A nanobody against a Streptomyces DUF6415 protein

The target is a DUF6415 family natural product biosynthesis protein from Streptomyces, possibly a single domain of it: MSTTARGIPDAEAGALPIDLAVMREAAARMPAEGGGAPLSDEDLETLRLQLREHLALLVPAVEAAADGLPEGGEARRSARAFVFAARAHLRLGRGDTRLVRLSVVRKLADSVRTLCGHLERMAAS

The site combines helical surface rich in alanine and leucine with neighbouring loops and the chain's C-terminal end.

The starting nanobody is: QVQLVESGGGSVQAGGSLRLSCAASGYTLSNSTIGWFRQAPGKEREGVAALVSLINSSYYADSVKGRFTVSLDNAKNTVYLQMNSLKPEDTALYYCAAEKGLRGRVFVPESYGYWGQGTQVTVSA

Modelled complex:
């Protein structure tokens, strides 16, 4: 049983609002299909770090929401598959070449878009 | 010891309006999913409206869309259900429910761990 007496975040910190508009805007800088606006190497690295921060909030939120869905149901399996993929993308390094760096950021952006949609659609039933 | 207390129910003529309140103590609604459910005699309890504070999104059953609005007053730790253009079919016992974050689907009662005792709404033809 956690206590709020320490400086460690309590229930409020673990339930901080997820700003879907901000996260979607960041992901939009790296569209799913190639041909997005050219980014400098500096801007690409800034975006990579930003997308990783967004996923750090999204992954546990989607996972927690999915845990309340019916066991064996397609919705729960789908949510868990996307969480698994997002975690795999978070384990990727920065990339040694610009081509690889672009690929990594695109995967992170895809995960952000996908998980934002899952949170929003889970309520719709 | 978490308590949710509904108020604001009563009798009204068709076409009228009511505002229900759900005040929480021992529980912070701003980091919660809050749902309104209703149950008429001889019927199953059904979800009516929900606010997912995590993503600041509201959801409504088709039967009440455009007539009902859910909102949260953080300062008062109170959620409201504004019910306009009321119909005899809206007659029911209305319940407030809450769950931390988002867990499962918002119109499924099992998604919620805390419940109020209900407030009666009666709409006369």
């Amino acid at each position: 049983m956690s206590t709020t007496a320490r400086g460690i975040p309590d229930a409020e910190a673990g339930a901080l609002p997820i700003d879907l508009a901000v996260m979607r805007e960041a992901a939009a800088r790296m569209p799913a299909e190639g041909g997005g606006a050219p980014l400098s190497d500096e801007d690409l690295e800034t975006l990579r770090l930003q997308l990783r921060e967004h996923l750090a909030l999204l992954v546990p939120a989607v996972e927690a929401a999915a845990d309340g869905l019916p066991e064996g149901g397609e919705a729960r399996r789908s949510a868990r598959a996307f969480v698994f993929a997002a975690r795999a993308h978070l384990r990727l390094g920065r990339g040694d070449t610009r081509l690889v760096r672009l690929s990594v950021v695109r995967k992170l952006a895809d995960s952000v878009r996908t998980l934002c949609g899952h949170l929003e659609r889970m309520a719709a039933s | 010891q978490v308590q949710l207390v509904e108020s604001g129910g009563g009798s009204v003529q068709a076409g009228g309006s009511l505002r229900l309140s759900c005040a929480a103590s021992g529980y912070t609604l701003s980091n919660s999913t809050i749902g309104w459910f209703r149950q008429a005699p001889g019927k199953e309890r059904e979800g009516v409206a929900a606010l997912v504070s995590l993503i600041n999104s509201s959801y409504y059953a088709d039967s009440v869309k455009g007539r009902f609005t859910v909102s949260l007053d953080n300062a008062k730790n109170t959620v409201y259900l504004q019910m306009n253009s009321l119909k005899p079919e809206d007659t029911a016992l209305y319940y407030c429910a809450a769950e931390k974050g988002l867990r499962g689907r918002v119109f499924v009662p099992e998604s919620y761990g805390y419940w109020g005792q209900g407030t009666q709404v009666t709409v006369s033809a």

Numbering runs sequentially along each chain rather than by an antibody scheme, and residues belong to the binder unless labelled as the target's. Every structure and change in binding here comes from computation, not experiment.

Step 1 applies R103K+R105Y to CDR3. R103 grazes target A64, A65, D67 and G68, while R105 rests against target L69 and S125. Computed binding goes up sharply, and this becomes the current lead. K103 stays peripheral, whereas Y105 keeps both contacts and adds target M122. Elsewhere, V52 gains target A123, F107 gains target S125, and I55 loses target L119. An aromatic ring plausibly suits the leucine and methionine better than a charged group does, though neither replacement is tested alone.

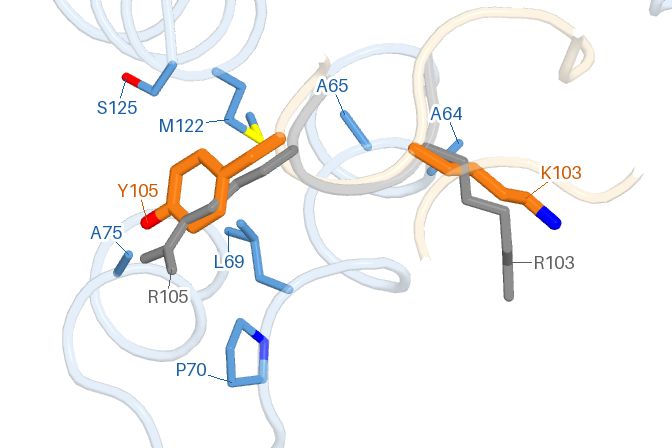
R103K+R105Y near target A65, L69 and M122, with old side chains gray, new ones orange and target residues blue. Throughout, dashed lines are the polar contacts of just the one model drawn; the text follows the consensus of the predictions, so the two can differ.

Step 2 is L102D+K103E+P109E. L102 lies against target A65 and A123, K103 skims target A64, A65 and G68, and P109 has no steady partner. The change is predicted to impair binding severely, leaving no reliable pose from which to read contacts. The added acids may be costly beside nonpolar surface and target D67.

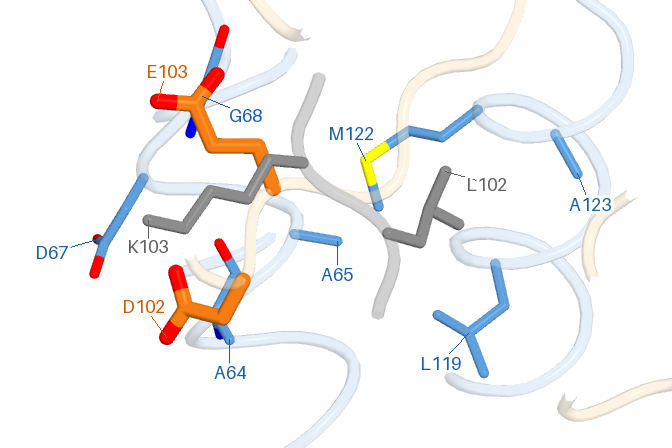
L102D+K103E laid onto the earlier pose, near target A65, D67 and A123.

Step 3, L102F+Y105R+F107W, alters L102 on target A65 and A123, Y105 on target L69, M122 and S125, and F107 on target S125. Computed binding goes down steeply, with no dependable pose. Larger rings may crowd the site, or losing the tyrosine may be enough.

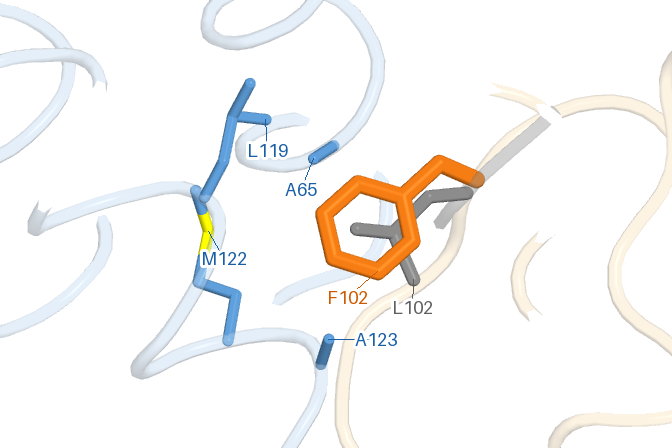
L102F beside target A65, L119, M122 and A123.

In step 4, V52R+I55S+G104H, V52 starts against target A123 and I55 against target I18 and L20, while G104 shares a backbone hydrogen bond with target A65. Predicted binding falls far, and the binder's placement becomes uncertain. Two nonpolar contact residues turn polar, and histidine may not fit where glycine does; either could be responsible.

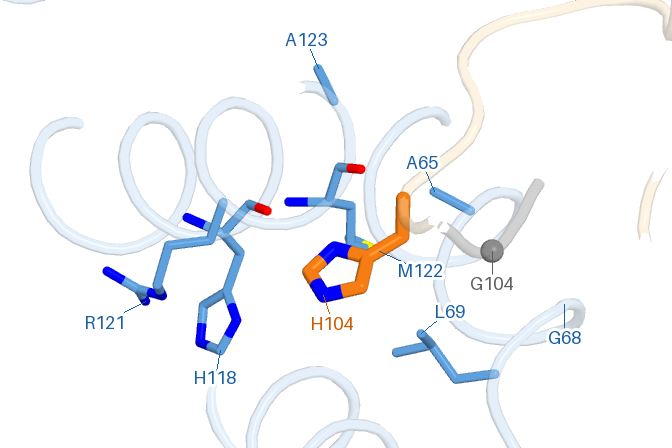
G104H overlaid on the earlier pose, near target A65, L69 and M122.

Step 5 tries L54Q+K100Y. L54 touches target I18 and L119 and hydrogen-bonds to the former backbone to backbone, while K100 only brushes target E12. The pair is predicted to impair binding greatly, and no clear pose emerges. Glutamine can still form a backbone bond, so its polar side chain is a likelier problem, although K100Y may contribute.

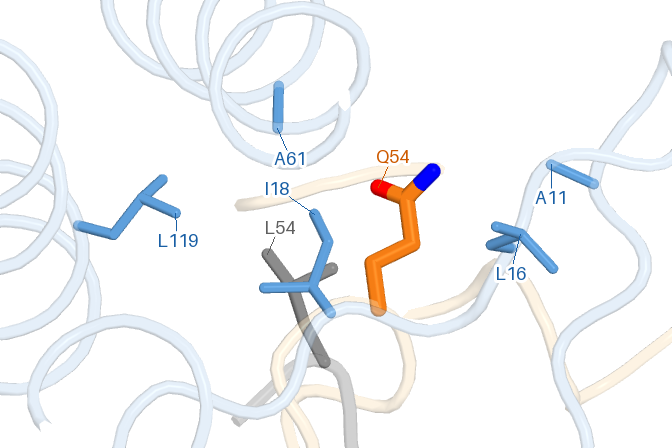
L54Q among target L16, I18, A61 and L119.

Step 6 combines N31G+L102F+G104L. N31 of CDR1 meets target G14, L102 meets target A65 and A123, and G104 bonds to the backbone of target A65. Computed binding drops heavily, without a trustworthy pose. Extra bulk may hold CDR3 away from the helix.

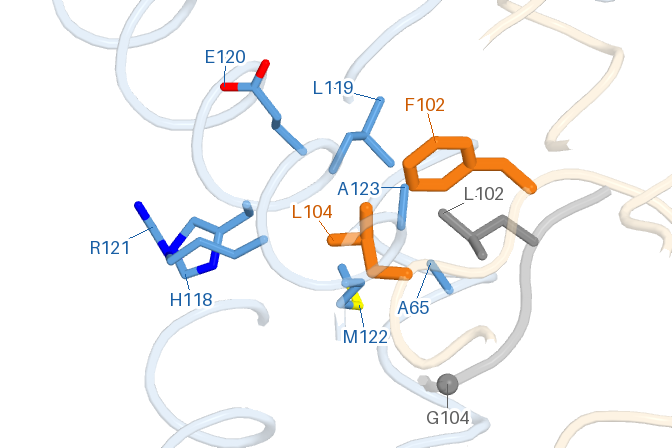
L102F+G104L placed on the earlier pose, near target A65, L119 and M122.

Step 7 is I55F+Y59M+L102M. I55 contacts target I18 and L20, Y59 covers target A123 and A124, and L102 bridges target A65 and A123. A large loss of binding is predicted, and the pose is unresolved. All the new side chains are hydrophobic, which suggests that shape matters too.

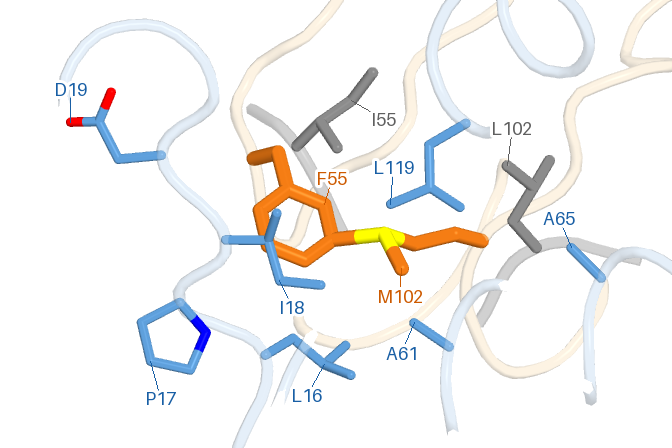
I55F+L102M on the earlier pose, beside target I18, A65 and L119.

Step 8, V52I+L102D+Y105R, changes V52 at target A123, L102 at target A65 and A123, and Y105 at target L69, M122 and S125. Computed binding goes far down, with no credible placement. Putting charges on largely nonpolar surface probably costs more than the modest enlargement at 52.

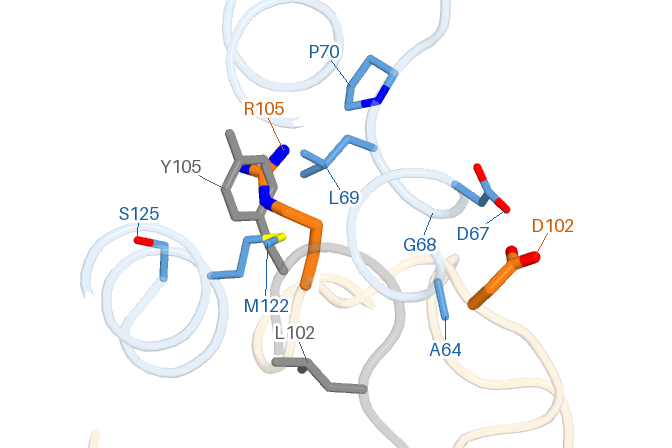
L102D+Y105R laid onto the earlier pose, near target D67, L69 and M122.

Step 9 pairs L54I+Y105R. L54 sits on target I18 and L119, and Y105 on target L69, M122 and S125. This is predicted to impair binding strongly, and no firm pose results. Losing the ring on target M122 is a plausible cause, but this step cannot separate the replacements.

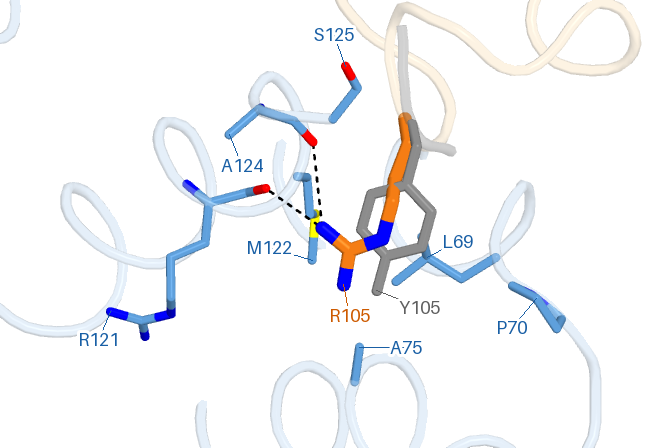
Y105R near target L69, P70, M122 and S125.

Step 10, still built on the step 1 design, is L54I+Y59N+K103R. L54 contacts target I18 and L119, Y59 lies over target A123 and A124, and K103 lightly meets target A64, A65 and G68. Computed binding goes up, and all three replacements enter the current lead. N59 hydrogen-bonds to the backbone of target A123 while still touching target A124, and R103 settles against target D67 and G68. I54 keeps the backbone bond to target I18 but loses its packing. I55 regains target L119, and L102 leaves target A123. The gain may come from asparagine satisfying exposed backbone at the helix end, or from arginine reaching an acidic edge. Since I54 is tolerated here, Y105R looks the likelier culprit in step 9.

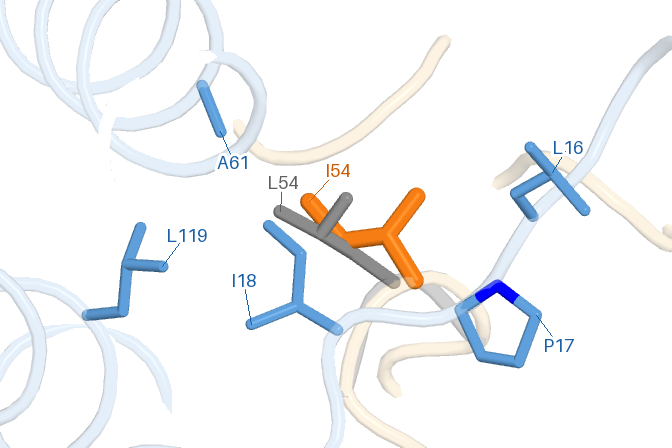
L54I beside target P17, I18, A61 and L119.

Step 11 applies I54L+R103L. I54 bonds to the backbone of target I18, and R103 leans on target D67 and G68. Predicted binding goes down sharply, and the pose is no longer reliable. Leucine at 54 served in earlier leads, so suspicion falls on trading arginine for a hydrophobic residue beside an aspartate.

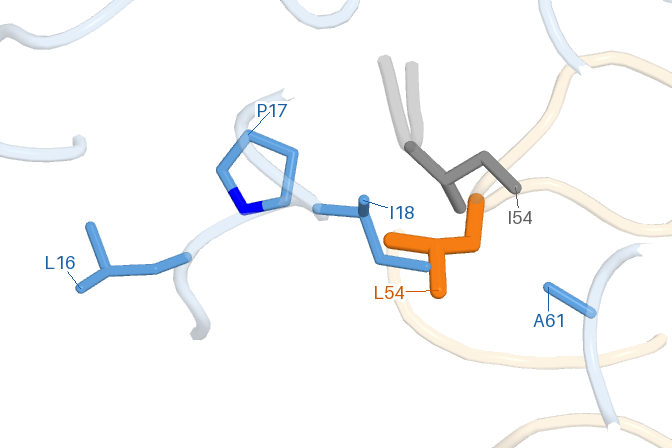
I54L near target L16, P17, I18 and A61.

Step 12 is G104L+Y105R+V106P. G104 and V106 make backbone bonds with target A65 and M122 respectively, V106 also touches target A123, and Y105 covers target L69, M122 and S125. The set is predicted to impair binding severely, with no settled pose. Proline lacks an amide hydrogen and constrains the loop, so it could disrupt backbone pairing, but both other replacements are also suspect.

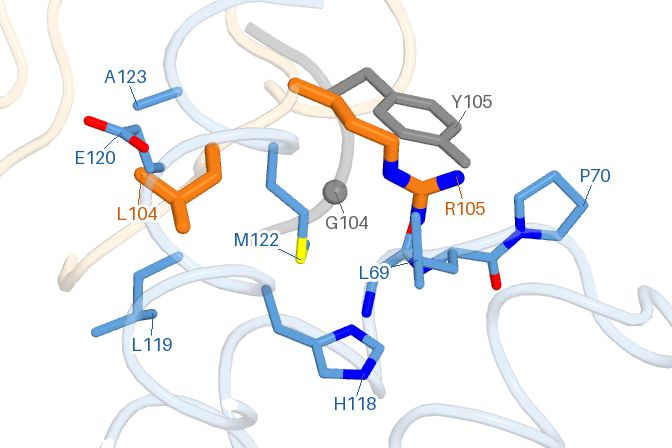
G104L+Y105R overlaid on the earlier pose, near target L69, M122 and A123.

Step 13, G104L+Y105I, again alters the glycine bonded to target A65 and the tyrosine on target L69, M122 and S125. Computed binding falls steeply, leaving the placement in doubt. Leucine may obstruct the backbone's close approach, and isoleucine may be a poor substitute for a flat ring.

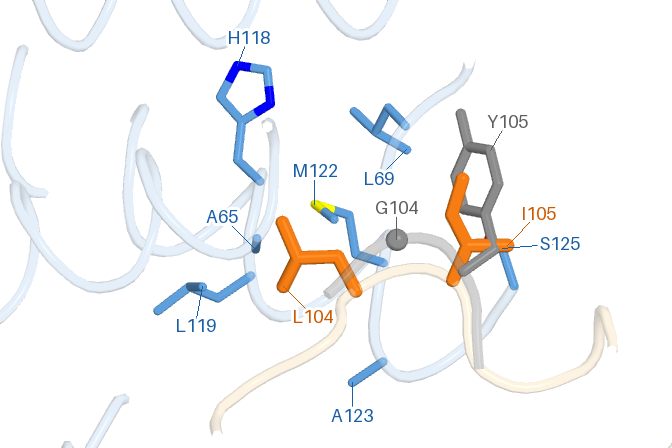
G104L+Y105I on the earlier pose, beside target A65, L69 and M122.

Step 14 tries L102Y+F107S. L102 packs and pairs backbones with target A65; F107 does likewise with target S125 and also touches target A124. Modelled binding goes down greatly, with no convincing pose. Tyrosine may be too large at 102, while serine removes most of the packing surface at 107.

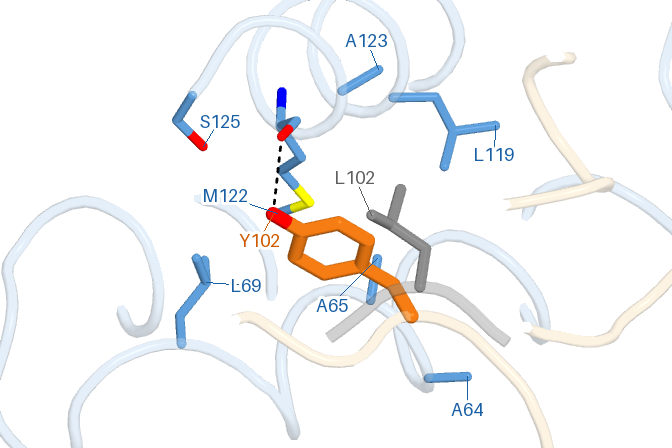
L102Y among target A64, A65, L119 and A123.

In step 15, R103Y+Y105R, the residue on target D67 and G68 trades identities with the one on target L69, M122 and S125. The swap is predicted to impair binding heavily and yields no dependable pose. Composition is unchanged, so the placement of charge and ring appears to matter.

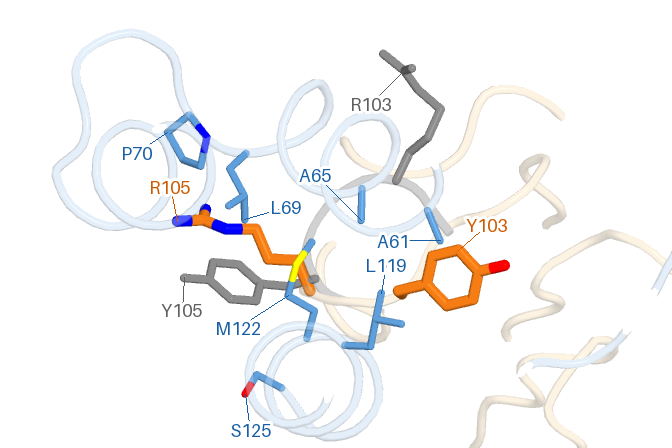
R103Y+Y105R placed on the earlier pose, near target A65, L69 and M122.

Step 16 is S53E+L102A. S53 has no lasting contact, and L102 holds target A65 through packing and a backbone bond. Computed binding goes down a long way, and the pose is uncertain. Alanine may leave a gap, while the contacts say nothing about the glutamate's effect.

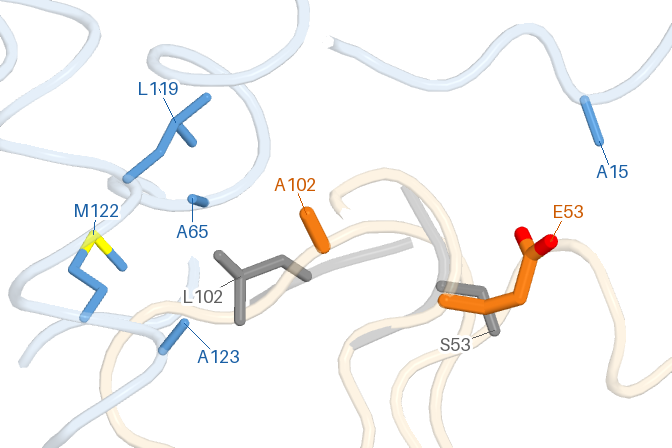
S53E+L102A laid onto the earlier pose, near target A15, A65 and L119.

The best design is that of step 10, which differs from the start by L54I+Y59N+R105Y and is predicted to bind far better, with a confidently modelled interface: QVQLVESGGGSVQAGGSLRLSCAASGYTLSNSTIGWFRQAPGKEREGVAALVSIINSSNYADSVKGRFTVSLDNAKNTVYLQMNSLKPEDTALYYCAAEKGLRGYVFVPESYGYWGQGTQVTVSA

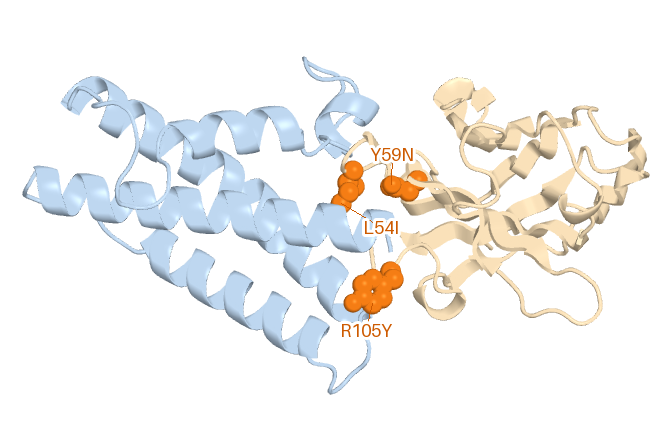
The final complex, with the target pale blue, the binder pale orange and side chains that differ from the start as orange spheres.

Against this target, the predictions favor backbone hydrogen bonds supported by closely fitted nonpolar side chains. In CDR2, that means valine at 52 on target A123, isoleucine or leucine at 54 paired with target I18, and isoleucine at 55 on target I18, L20 and L119. A small hydrogen-bonding residue, asparagine, appears to suit 59, by the backbone of target A123.

In CDR3, they favor leucine at 102 and glycine at 104 against target A65, arginine at 103 beside target D67, and tyrosine at 105 over target L69 and M122, with V106 and F107 running along the target's C-terminal end. They disfavor combinations that resize or charge 102, add bulk at 104, remove the ring at 105, make 103 acidic or hydrophobic, or make the nonpolar CDR2 contacts polar. Because every step changes several residues, each single-position preference remains an inference.